Side-chain swaps in a minibinder against host-nuclease inhibitor protein Gam

Target, host-nuclease inhibitor protein Gam: MNAYYIQDRLEAQSWARHYQQIAREEKEAELADDMEKGLPQHLFESLCIDHLQRHGASKKAITRAFDDDVEFQERMAEHIRYMVETIAHHQVDIDSEA

Starting binder: SLEKDIKEFYKEKIAEAKQYLPPSNVIILVKLNAEFIIKLLEEKIAAAEKKAKKGSKEAKEIVKALKEEIKLVKKVVKEAVKELEKEV

Backbone model:
């Protein structure tokens, strides 16, 4: 048996795993993009805004943060992206194990 | 009561989320949102503690109220997740 044949098979398997991982990451990104665009934006925002407003945080300060505070708006957008990416990763894992 | 209000809030938002997500994904959504809210409250606590060290009585009351709110959020979310896990 030619030792180069065995090594070539191992290298091909390594490349196949690499391309499979890229494909999974692309599916995750597409699903996360779709969720960020397609799920009602108010669901993510209301989970944050309504909770803070109901329970003793200054409603005026929270309203001002959402309307006028660019840093707060960016943090909220980053958190929403983190949430949809985490859900997308979980969903791709479930679909791959089915 | 504050606890009842928090329970009704999460019950309503969980019901809405289930229109778009399976229960296992709703669990993840609720946990991540709660972590974000708690982080925001902890930042407000840190700012208020700075004023309380300077003697502000109003800031001390704010710290106390926000710490209590965090405890209730953690309690309600844990219970809601436990109920959702029965559906998974």

All structures and outcomes described here are computed predictions, not experimental measurements.

Trial 1 makes the binder swap N25H, and there is reason to expect much stronger binding than with the starting design. Histidine keeps asparagine's packing against target I87 and its hydrogen bond to target Q91, and also rests against Q91. The ring plausibly adds surface without sacrificing the polar link. This design becomes the running best.

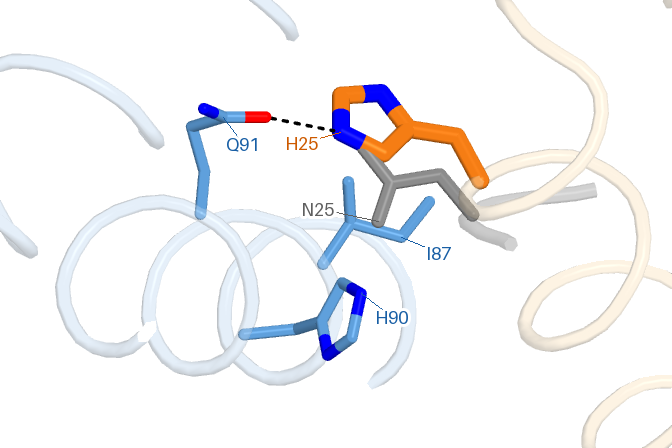
N25H beside target I87, H90 and Q91, with the old side chain gray, the new one orange and target residues blue. Dashes in these pictures mark polar contacts in a single prediction; some don't hold up in repeat predictions, and the text doesn't count them.

In trial 2, per the model, L29P probably impairs recognition of the target. Leucine lies against target F44, L47 and M83, whereas proline reaches only I87. Proline likely leaves this hydrophobic patch underfilled and may distort the binder's second helix. Leucine stays.

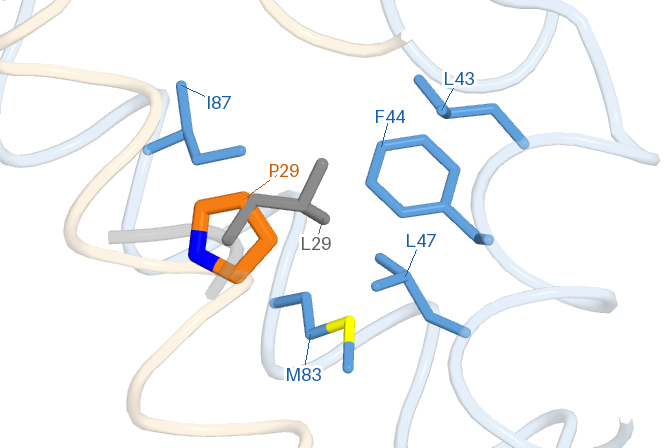
L29P with target F44, L47, M83 and I87.

The binder bearing I37W and L40Y, in trial 3, is predicted to stick far worse than the running best. Binder I37 normally meets target H51 and L52, and binder L40 meets target F72. The variant has no reliably modelled placement, so crowding by the two aromatics is only a possibility.

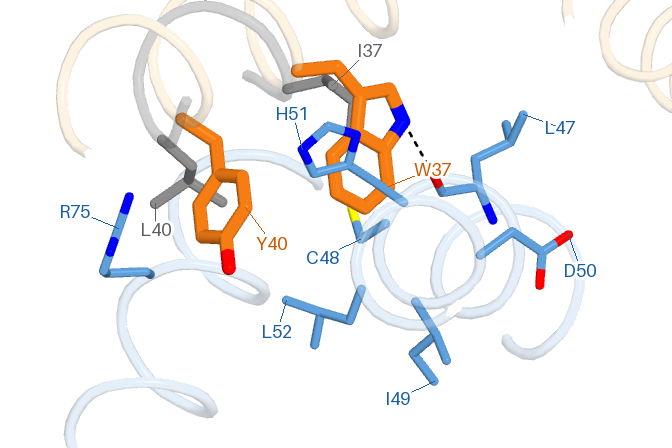
I37W and L40Y with target C48, H51, L52 and R75.

Trial 4 combines I6V, N33Y and L41W, and weaker binding is expected. Valine loses isoleucine's contact with target H51, tyrosine extends beyond target L47 to C48 and H51, and position 41 shifts from target S58 to H51. Binder E12 also loses its salt bridge to target R54. The added aromatic packing apparently does not compensate.

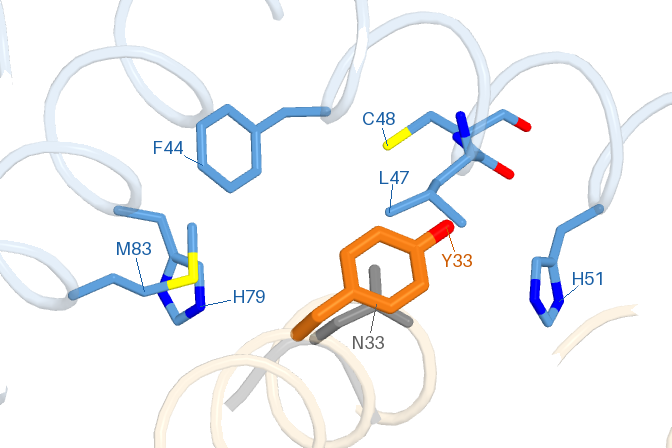
N33Y with target L47, C48 and H51.

In trial 5, the model suggests that E69R impairs recognition. Glutamate, on the binder's third helix, hydrogen-bonds to target H51 and S58 and to the backbone of loop residues A57 and S58. Arginine engages target H55 instead, probably a poor exchange for that polar network.

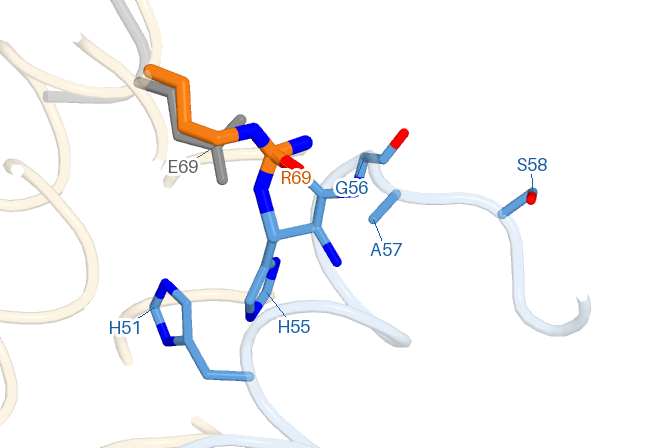
E69R with target H51, H55, A57 and S58.

With I28H, the binder in trial 6 is predicted to hold the target far less well than the running best. Isoleucine spans target T86, I87 and H90, while histidine retains only H90. This stretch of target helix appears to suit a branched hydrocarbon better than a flat, polar ring.

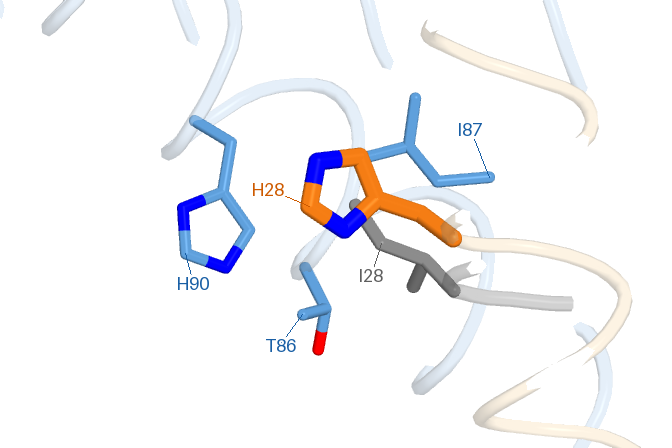
I28H with target T86, I87 and H90.

Trial 7 pairs E16G with F36N, and there is reason to expect much weaker binding. Phenylalanine sits among target C48, F72, M76 and H79, of which asparagine reaches only H79. Glycine gives up most of glutamate's contact with target L43. Vacating the largely hydrophobic pocket is a likely cause, although neither swap is tested alone.

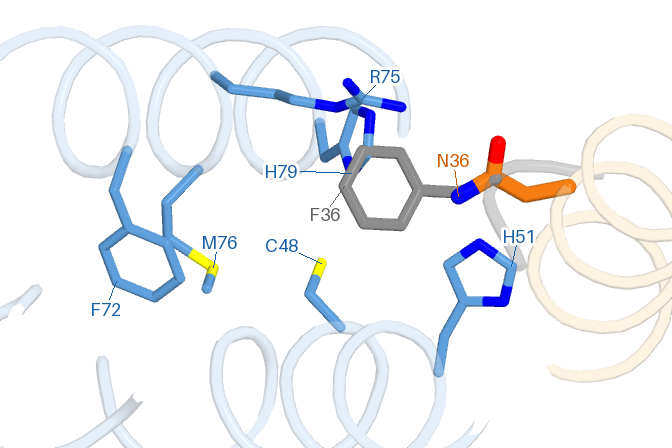
F36N with target C48, F72, M76 and H79.

Per the model, K13M and K44Y in trial 8 probably leave recognition about the same. Methionine keeps target L47 but forfeits lysine's hydrogen bond to S46 and salt bridge to D50. Tyrosine turns a marginal contact into packing against target S58, A61 and I62. Loss and gain may cancel, and neither swap is carried forward.

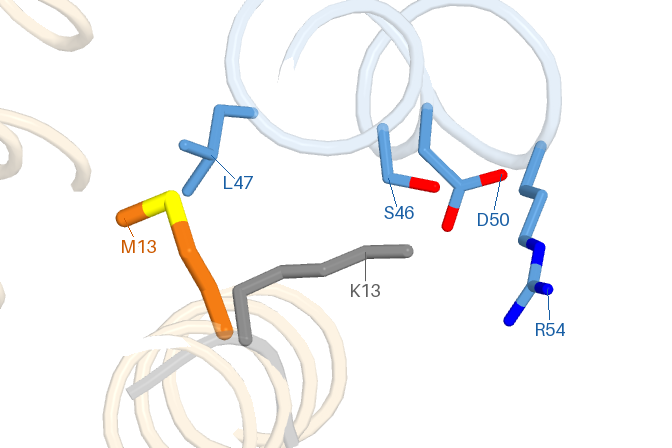
K13M with target S46, L47, D50 and R54.

The binder bearing K13V and L29I, in trial 9, is computed to stick far worse than the running best. Valine likewise drops the polar links to target S46 and D50, and isoleucine meets target I87 instead of F44, L47 and M83. Isoleucine is as large as leucine, so shape may matter at position 29.

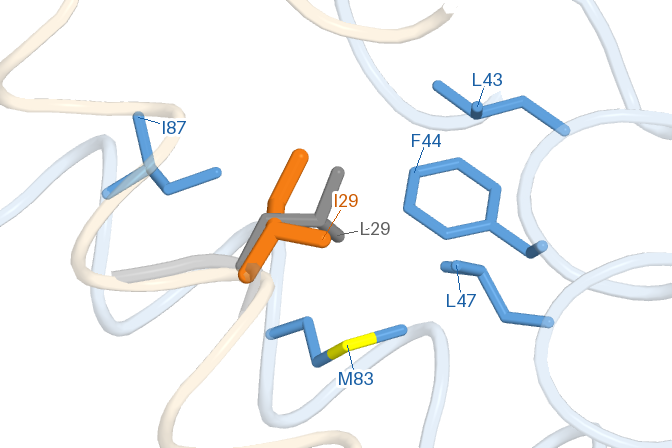
L29I with target F44, L47, M83 and I87.

Trial 10 introduces L29H, I37V and E69H, which together are expected to weaken binding. Binder H29 hydrogen-bonds to the backbone of target L43 but loses M83, and valine trades target L52 for C48. Binder H69 keeps the bond to target H51 but not those to A57 and S58. Any of these losses could contribute.

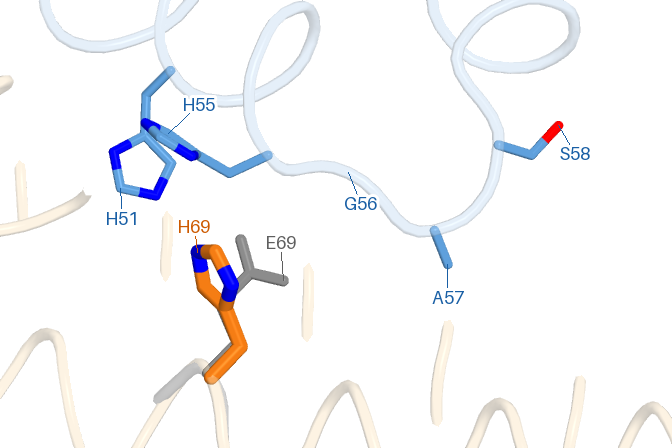
E69H with target H51, H55, A57 and S58.

In trial 11, D5S, L32W and F36N probably impair recognition severely, according to the model. Beforehand, binder D5 touches target H55, binder L32 lies along target Y82, M83 and T86, and binder F36 fills its pocket. No dependable complex emerges afterwards, perhaps because neighboring hydrophobic anchors are altered at once.

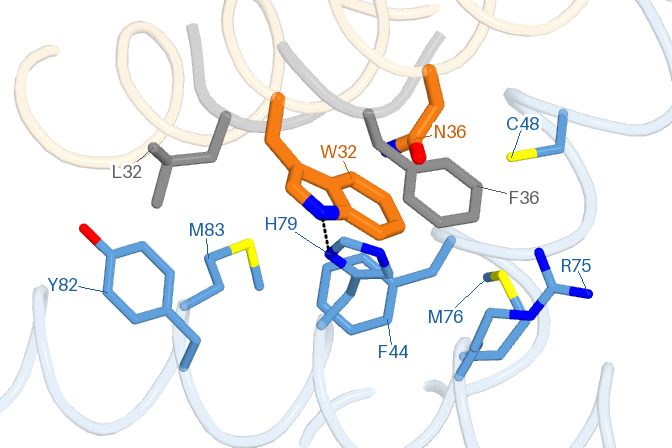
L32W and F36N with target C48, M76, H79, Y82 and M83.

Carrying F9N and N33G, the binder in trial 12 is predicted to stick better than the running best. Phenylalanine's packing against target L47, D50 and H51 gives way to glancing contacts, as does binder N33's hold on target L47. Meanwhile, binder F36 gains target R75, and binder L40 gains target L52. Smaller side chains may let the second helix settle more favorably, though the local contacts alone do not explain the gain. Both swaps are kept.

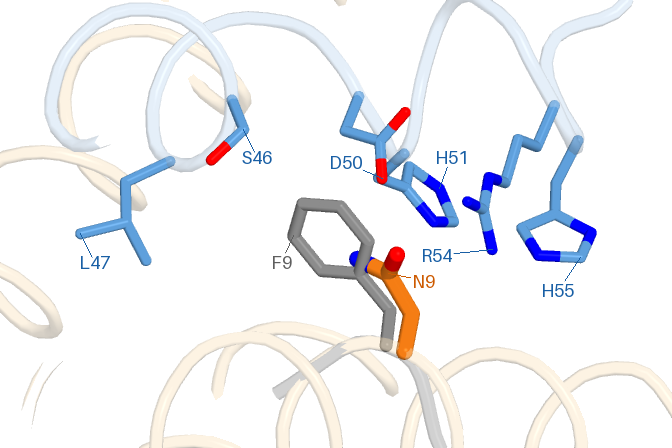
F9N with target L47, D50, H51 and R54.

Trial 13 makes L29Q and E35L, and much weaker binding is expected. Binder L29 now contacts target F44, L47, M83 and I87, while binder E35 only grazes target H79 and Y82. The variant cannot be placed with confidence, but a polar amide in the hydrophobic patch is the likelier liability.

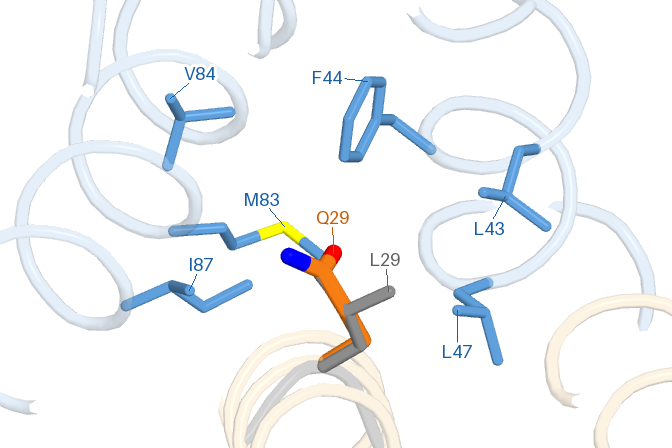
L29Q, laid onto the earlier design's pose, with target F44, L47, M83 and I87.

Per the model, E12D, V30P and F36V in trial 14 probably impair recognition greatly. In the running best, binder E12 forms a salt bridge with target R54, V30 skims target L47, and F36 nestles among target C48, I49, F72, R75, M76 and H79. The new contacts are uncertain. A proline within the helix and an underfilled pocket are both plausible causes.

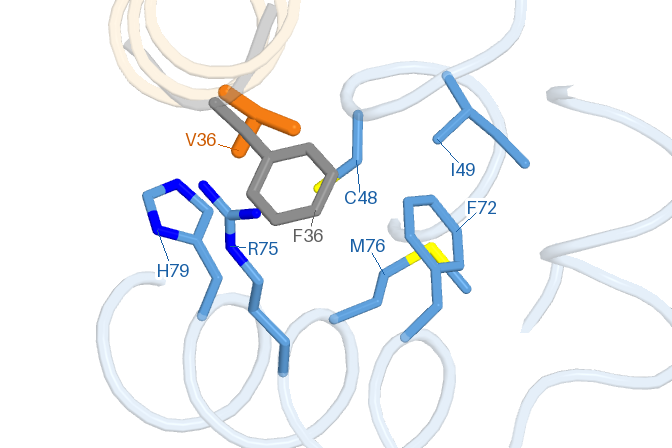
F36V, laid onto the earlier design's pose, with target C48, F72, M76 and H79.

The binder bearing N9H, L40V and K44N, in trial 15, is modelled to stick better than the running best. Histidine settles against target H51 and the new asparagine against target S58, where their predecessors made only faint contact. Valine keeps target L52 and F72 and adds I62, and binder D5 gains a hydrogen bond to target H55. A closer overall fit seems to outweigh the lost salt bridge to target R54. All three swaps are carried forward.

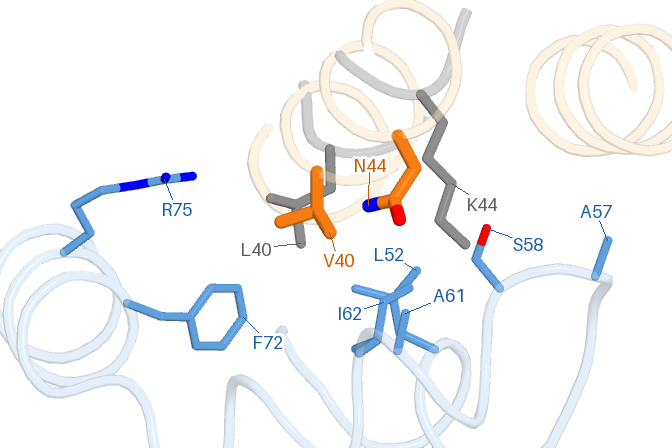
L40V and K44N with target L52, S58, I62 and F72.

Trial 16 tests L66Q, and there is reason to expect much weaker binding. Leucine only brushes target A57 and S58, and glutamine only G56 and A57, so direct contacts explain little. However, binder V40 loses target I62 and binder N44 loses target S58, suggesting that leucine helps position this region of the binder.

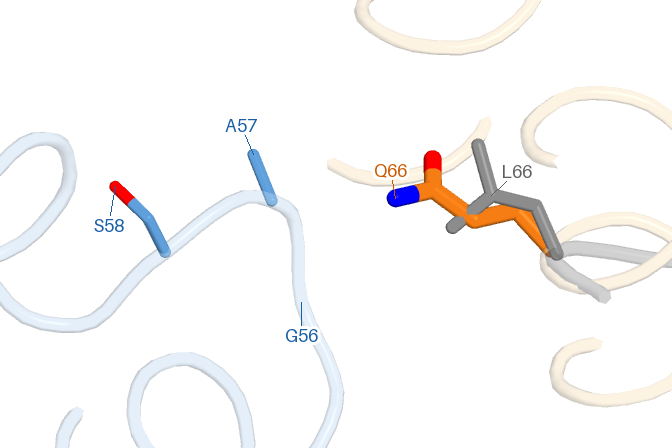
L66Q with target G56, A57 and S58.

In trial 17, the model indicates that Y20A with G33A probably impairs recognition. Tyrosine covers target L39 and P40, whereas its replacement reaches only L39. Alanine at position 33 presses against target F44 and L47, where glycine made little contact, and binder D5 loses target H55. Either the missing ring or the added methyl group could be responsible.

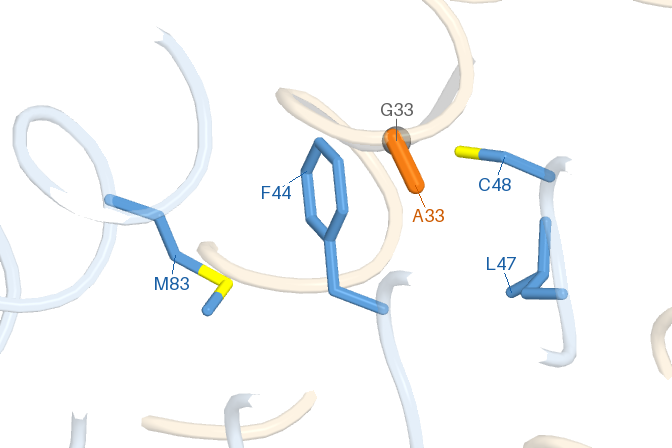
G33A with target F44, L47, C48 and M83.

With H25Y and L29F, the binder in trial 18 is predicted to stick far worse than the running best. Tyrosine preserves the hydrogen bond to target Q91, and phenylalanine adds target L39 and L47 to leucine's contacts. Yet binder K13 loses packing against target L47 and D50, and binder L21 loses target I87. The larger rings may displace their neighbors.

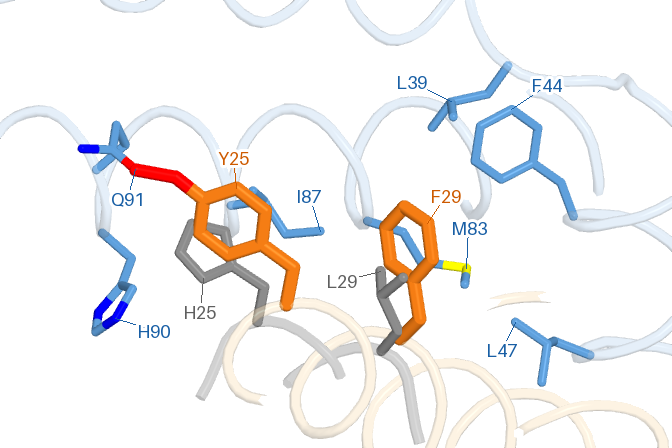
L29F and H25Y with target L39, F44, L47, I87 and Q91.

Trial 19 combines K13Q, L29Y and E43T, and weaker binding is expected. Glutamine removes the salt bridge to target D50, and threonine removes the one to target R75. Tyrosine keeps target F44 but moves from M83 and I87 to L43 and L47. Lost charge pairing and shifted packing may both contribute.

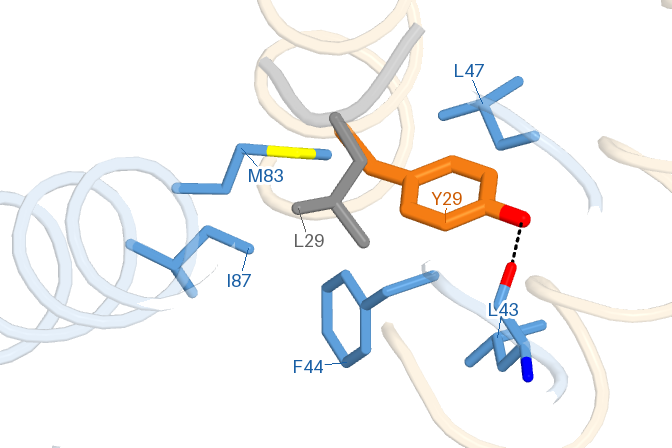
L29Y with target L43, F44, L47, M83 and I87.

The best design overall comes from trial 15. It carries F9H, N25H, N33G, L40V and K44N relative to the start, has a confidently modelled interface, and is predicted to bind far better.

Its sequence: SLEKDIKEHYKEKIAEAKQYLPPSHVIILVKLGAEFIIKVLEENIAAAEKKAKKGSKEAKEIVKALKEEIKLVKKVVKEAVKELEKEV

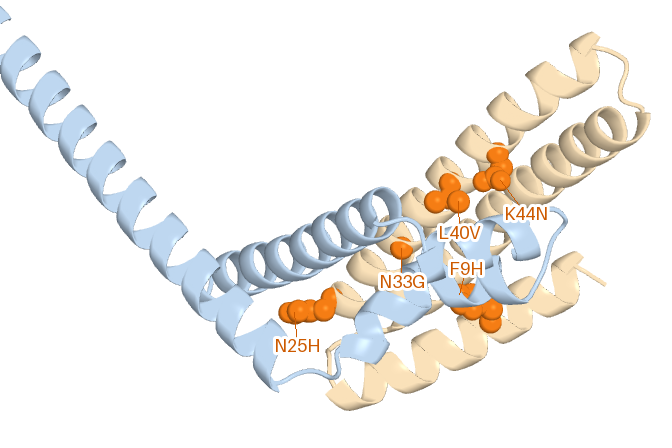
The whole final complex, with the target pale blue, the binder pale orange and side chains that differ from the start as orange spheres.

Against Gam, the predictions favor a closely fitted hydrophobic face on the binder's second helix. It places isoleucine at 28 against target T86, I87 and H90, leucine at 29 against F44, M83 and I87, leucine at 32 against Y82, M83 and T86, and phenylalanine at 36 among C48, F72, M76 and H79. Aliphatic side chains at binder positions 37, 40 and 41 cover target L52. Histidine at 25, bonding to target Q91, is the clearest single gain, while binder H9, G33, V40 and N44 are supported only in combination.

Around that face, the predictions favor keeping binder E69 for its hydrogen bond to target H51, and binder L66 despite its slight contact. Binder K13 and E43 pair with target D50 and R75, though their individual contributions are untested. They disfavor proline in the second helix, polar replacements for its hydrophobic anchors, and added aromatic bulk in the middle of the interface. Every variant that replaces binder L29 or F36 is predicted to bind less well, even when the new side chain touches more of the target.